The target is a bacterial tetratricopeptide repeat protein, or possibly one domain of it. Its binding site is largely helical, with a surface rich in leucine, isoleucine and phenylalanine and bordered by charged residues.

Target sequence: MAKGVKLKELIKENILFQVSEVYPEIPEILESIKNVKVALKEKDINFLLQETHQLIVQFFKNIPELSRLFFRIGLRCEDEGLIEEAIFYYRLSNLLKPNAKAINNLAVLYAEVGREEEAIKILKEGIKNFPENSILKENLQILQSER

The starting design, a minibinder with three helices: EEEEGRSEEEEEEELLRIFLEFLEAHDMITRRWRRGGESSEEVVVDLIEAILSFLLSLLHFHHHHHHHHHHHEIKEQIKKFIQKLIKILERVKQ

Predicted complex (target, then binder):
């Protein structure tokens, strides 16, 4: 017990030292961490997880080359038959920057693996971002006509 | 020209690795929390450790590529990231 706590604090202090040389705001984060340990409810943890995820995504949205790179990796995964990996990378590409081609490829893969509701959802979202794209609308009509 | 293009691709790949490493860590923490395998204190510790490791990777990236322009803007973006993180933690603390 005591050894494990000391090791984690030592690791945090080493990271904190290196980060604090460039960003002196880090001591404020450490102080907030110590106070947060006291009594967290499930909703507070869910909020923390959601907000930190969104914060990182927002930080990297300013690097459009990453969106293109994820799309290319998705294409490579699909060509190699790695369908779940292709889905993952197409989702990341579209998350960082909406991309009609990634949305279309993602919807096709969802339908191929039997995840038609997810295909419909992503096509509807894609049409909002690309209302003039006839391929997205056509694919949505096809999936919805299979009632 | 060709060498300059490779350096830009290497920077993008390094940023990709930093981004993916954080997303994987965050996803693992979220899944363990949803399965009930961790206490709220363990989740907070793991999450903050993942965030600090992410910031360290960005500082290493920034130091390694400091000869590129816009270093001032990247430092300012990280500062804003830290300020927003503090506000999130303060809101949870209530």

All structures and binding effects described here come from computation, not from experiments. Each candidate is compared with the reference, meaning the best design so far.

## Candidate 1: H26E

H26E, in the first helix, is predicted to be damaging. Binder His26 packs against target Leu49 and His53 and hydrogen-bonds to Thr52 and the Leu49 backbone. With glutamate, the complex has no reliable pose, perhaps because the starting design depends on those bonds.

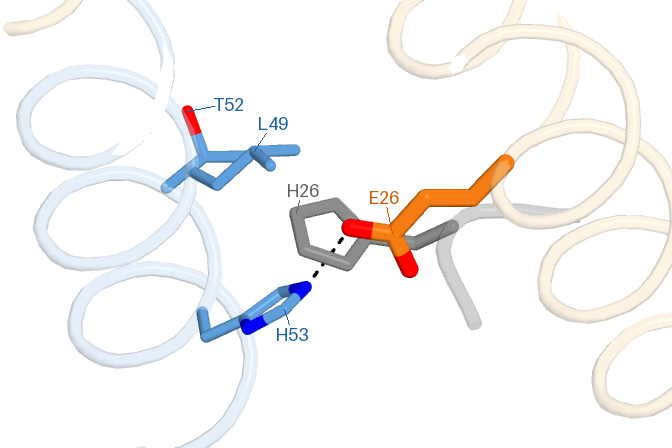
H26E near target Leu49, Thr52 and His53, with the old side chain gray, the new one orange and target residues blue. Throughout, dashed lines are the polar contacts of just the one model drawn; a bond that most other predictions lack is treated as absent in the text.

## Candidate 2: H26E, L52F, K93L

With H26E, L52F and K93L, one per helix, predicted binding is stronger. The pose shifts, and Glu26 only grazes target His53. Binder Leu52 touched target Ile15, whereas Phe52 reaches Leu16, Ile26, Ile29, Leu30 and Ile33. Leu93 keeps the lysine's contact with target Asn35 and adds Val36.

An aromatic ring plausibly fills this hydrophobic patch better, although its contribution is not isolated. Evidently, a substitution that hurts alone can belong to a better combination. All three are carried forward in the new reference.

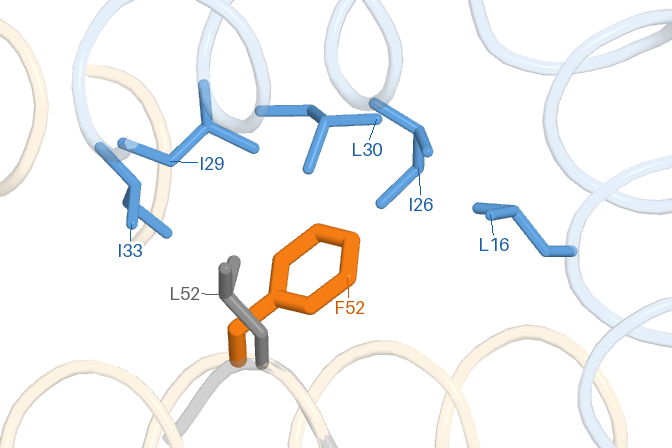
L52F among target Leu16, Ile26, Ile29, Leu30 and Ile33, with the old binder overlaid on the new pose.

## Candidate 3: E11R

E11R, a charge reversal in the first helix, underperforms in silico. Neither side chain touches the target consistently, so direct contacts offer no explanation. The pose does move, and binder Val44 loses target Leu48 and Leu49.

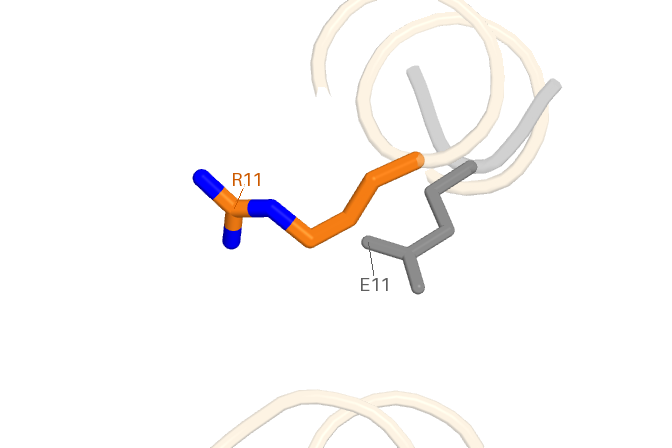
E11R, with no target residue near enough to draw.

## Candidate 4: E41L, I78V, I82V

Combining E41L in the second helix with I78V and I82V in the third gives a much poorer predicted binder. In the reference, Glu41 rests on target Leu40 and Ile45, Ile78 on Phe59, and Ile82 on Glu25 and Ile29. The shorter valines may weaken packing, but no dependable pose remains to show this.

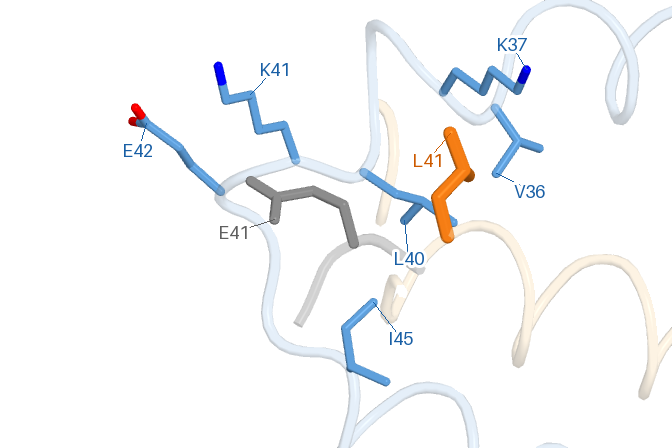
E41L near target Leu40, Lys41, Glu42 and Ile45.

## Candidate 5: L23V, I78M, I88L

L23V in the first helix, with I78M and I88L in the third, is predicted to be highly deleterious. Binder Leu23 normally meets target Phe60 and Phe70, Ile78 meets Phe59, and Ile88 meets Phe47 and Glu51. The candidate's pose is uncertain. All three replacements remain hydrophobic, which suggests that shape matters too.

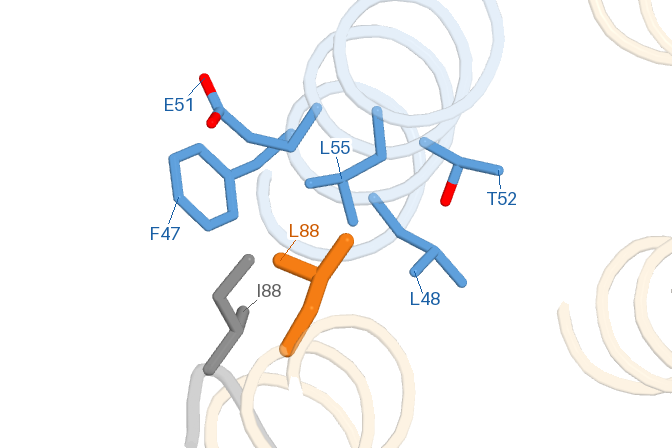
I88L near target Phe47, Leu48, Glu51 and Leu55.

## Candidate 6: H62Y

H62Y, in the second helix, is predicted to be strongly advantageous. Binder His62 has no stable target contact, and Tyr62 only brushes target Ile63 and Glu65. The pose shifts, bringing binder Leu15 against target Glu65, Glu26 against His53 and Trp33 against Glu42.

The tyrosine's own contacts seem too light to explain the gain, so the larger ring may act by reseating the binder. Tyr62 joins the three earlier substitutions in the reference.

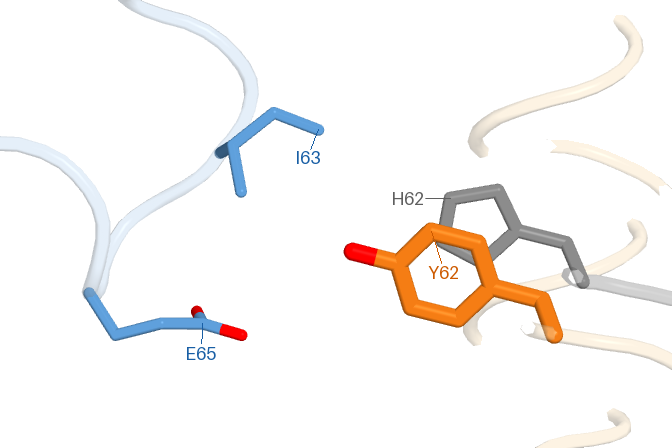
H62Y beside target Ile63 and Glu65, with the old binder overlaid on the new pose.

## Candidate 7: S40P, E41L, H60Q

Predicted binding is far weaker with S40P, E41L and H60Q, all in the second helix. Pro40 keeps the serine's contacts with target Leu40 and Ile45. Glu41 now rests on target Leu10 in the reference, but Leu41 merely skims Leu40. Gln60 grazes target Gln18, where histidine had no lasting partner. As the pose shifts, binder Val45 and Ile48 lose target Leu10, Leu7 and Ile11, a possible source of the decline.

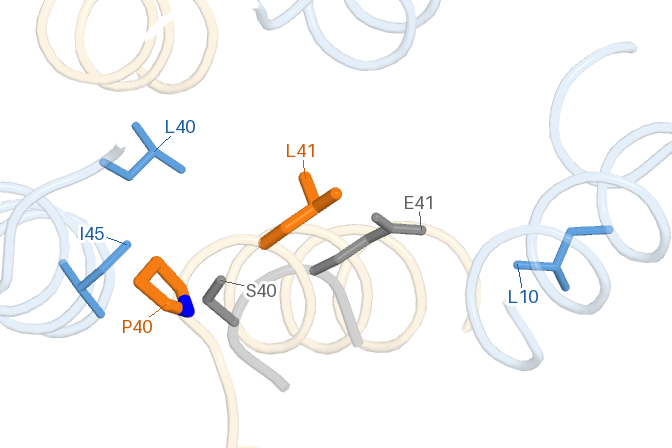
S40P and E41L near target Leu10, Leu40 and Ile45.

## Candidate 8: H60Q, I78V, I86L

H60Q, together with I78V and I86L in the third helix, underperforms in silico. Position 60 stays out of steady contact. Val78 retains target Phe59 but loses Tyr23, while Leu86 trades target Ile29, Leu30 and Ile33 for Ile26. Thinner hydrophobic packing is a likely cause, though no single substitution can be blamed.

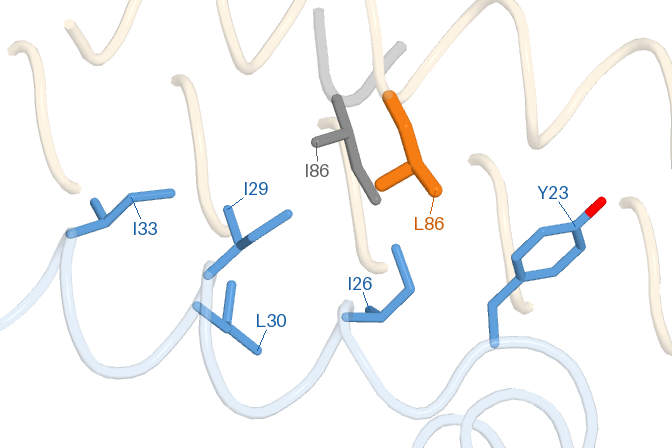
I86L near target Ile26, Ile29, Leu30 and Ile33.

## Candidate 9: K79D

K79D, in the third helix, is predicted to be severely damaging. Binder Lys79 lies against target Tyr23 and forms a salt bridge with Glu25. Aspartate hydrogen-bonds to Tyr23 but loses the bridge. A short, negative side chain probably suits this acidic neighborhood poorly.

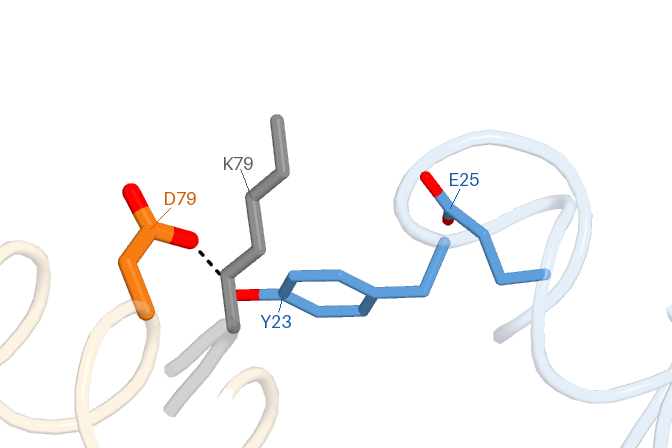
K79D beside target Tyr23 and Glu25.

## Candidate 10: S40P, L56A, H66Y

S40P and L56A in the second helix, plus H66Y in the following loop, yield a poorer predicted binder. Pro40 again preserves the serine's contacts, and Tyr66 just reaches target Glu65, where histidine had no steady partner. Ala56 keeps target Gln18 but loses the leucine's contact with Val19, so reduced hydrophobic coverage may contribute.

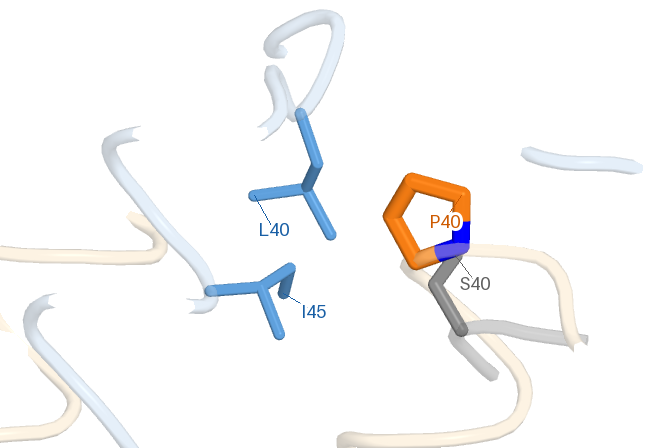
S40P beside target Leu40 and Ile45.

## Candidate 11: L58Q, Q77E, I88L

L58Q in the second helix, with Q77E and I88L in the third, underperforms heavily in silico. Binder Leu58 packs against target Phe59, whereas polar Gln58 only brushes Ile63. Glu77 retains the hydrogen bond to target Asn62 and adds Phe59; Leu88 retains target Glu51 and adds Leu48.

These additions may fail to offset the lost leucine packing and a pose shift that breaks the salt bridge between binder Glu13 and target Arg76.

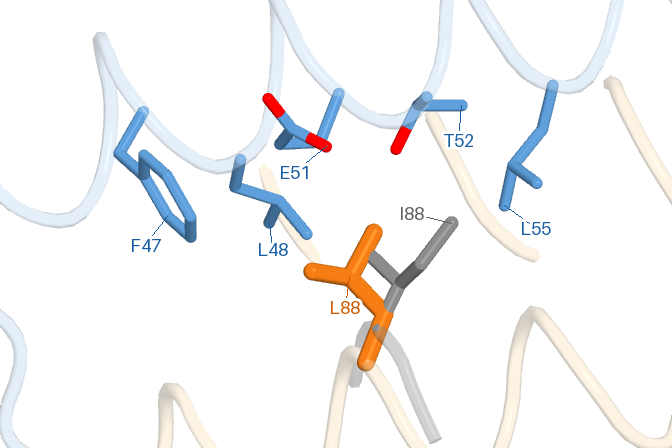
I88L near target Leu48, Glu51 and Leu55.

## Candidate 12: L47V, S53N, K79D

L47V and S53N, both in the second helix, combine with K79D to make predicted binding much weaker. Val47 keeps target Thr52 but loses Leu48, and Asn53 presses on target Ile15, which serine only grazed. Asp79 again forfeits the Glu25 salt bridge. Given its effect alone, K79D could account for much of the decline.

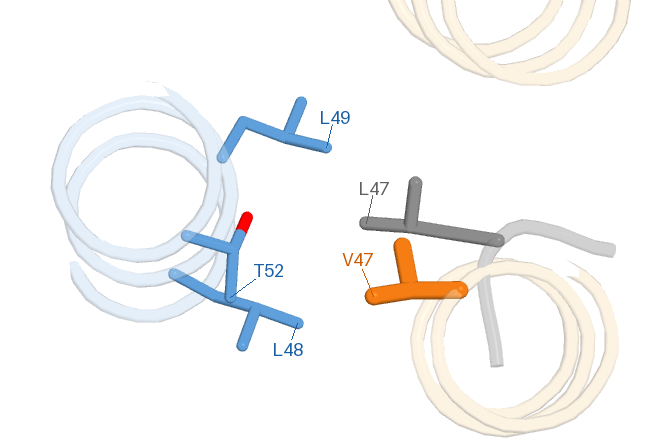
L47V near target Leu48, Leu49 and Thr52.

## Candidate 13: S40L, I86M, E90L

Together, S40L in the second helix and I86M and E90L in the third are predicted to be very deleterious. Binder Leu40 adds target Lys41 to the serine's contacts, and Leu90 touches target Ile33 as glutamate did. Met86 keeps target Ile29 but loses Leu30 and Ile33. The parallel with I86L hints that isoleucine fits best, though neither replacement is tested alone.

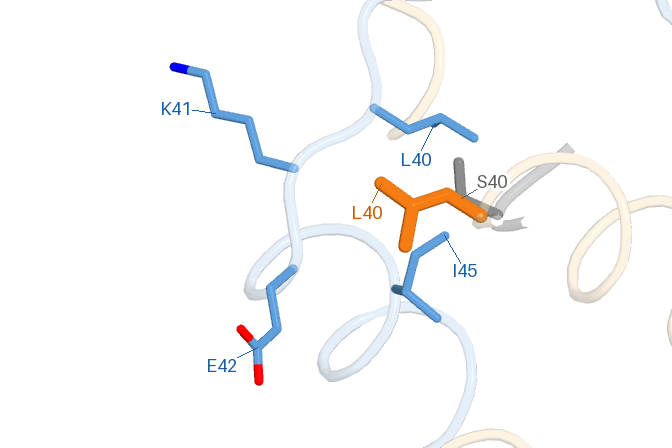
S40L near target Leu40, Lys41, Glu42 and Ile45.

## Candidate 14: L47V

L47V alone is a poorer predicted binder than the reference. Valine again reaches target Thr52 but not Leu48. Leucine's extra length appears useful for spanning both.

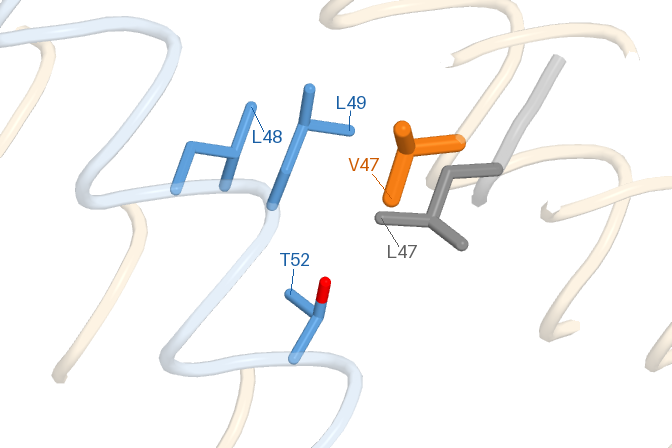
L47V beside target Leu48, Leu49 and Thr52.

## Candidate 15: K84Y

With K84Y, in the third helix, predicted binding is sharply weaker. Binder Lys84 packs against target Leu55, whereas tyrosine hydrogen-bonds to Glu51. The pose shifts, separating binder Glu13 from target Arg76 and Leu16 from Phe70. The rigid ring may fit less well than lysine's flexible chain, despite the new bond.

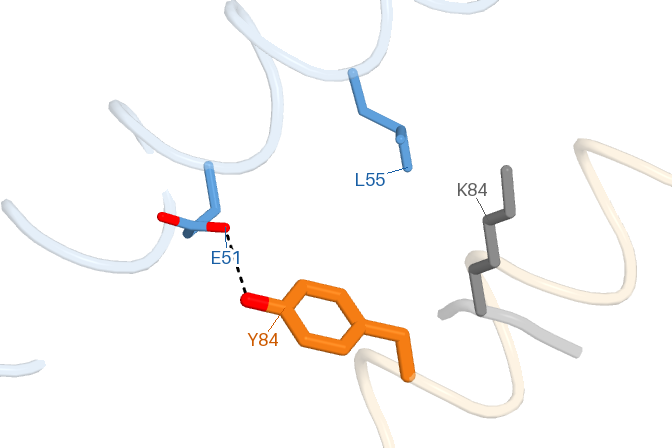
K84Y beside target Glu51 and Leu55.

## Candidate 16: E41L

On its own, E41L is predicted to be deleterious. Binder Glu41 touches target Leu10, while leucine instead meets Leu40, Lys41, Glu42 and Ile45. Elsewhere, binder Glu26 loses its hydrogen bond and packing with target His53. The new contacts may come at the expense of better ones.

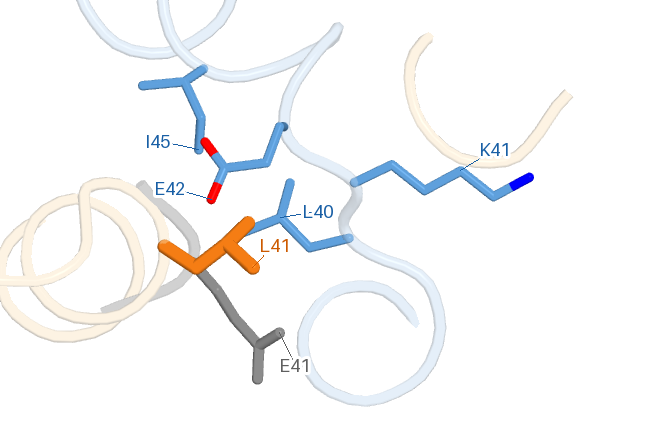
E41L near target Leu40, Lys41, Glu42 and Ile45, with the old binder overlaid on the new pose.

## What the predictions favor

The best design is candidate 6, carrying H26E, L52F, H62Y and K93L. It has a confidently modelled interface and is a far better predicted binder than the starting design.

Final sequence: EEEEGRSEEEEEEELLRIFLEFLEAEDMITRRWRRGGESSEEVVVDLIEAIFSFLLSLLHFYHHHHHHHHHHEIKEQIKKFIQKLIKILERVLQ

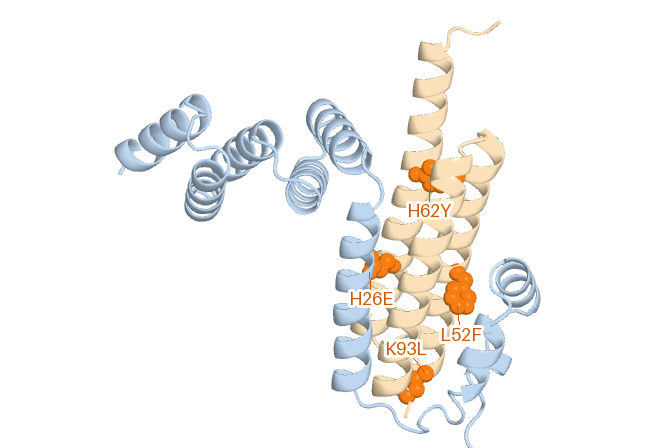
The final complex, with the target pale blue, the binder pale orange and side chains that differ from the start as orange spheres.

The predictions favor broad hydrophobic packing from all three helices. Binder Leu16, Phe19 and Leu23 cover the region around target Phe60 and Phe70, while Phe54, Leu58, Ile78 and Phe81 surround target Phe59. Phe52 meets target Ile15, Val19 and Leu30, and Ile86 and Leu93 meet Ile33. Leucine is preferred over valine at binder position 47, and tyrosine over histidine at 62.

Around this core, the favored design pairs opposite charges: binder Glu12 and Glu13 with target Arg68, Arg72 and Arg76, and binder Lys79 with target Glu25. Glu26 hydrogen-bonds to target His53, but is favored only alongside other substitutions.

In the binder, the predictions argue against aspartate at 79, tyrosine at 84, leucine at 41 and arginine at 11. Shortening or reshaping the hydrophobic side chains at 56, 78 and 86 also looks risky, although that evidence comes only from combined substitutions.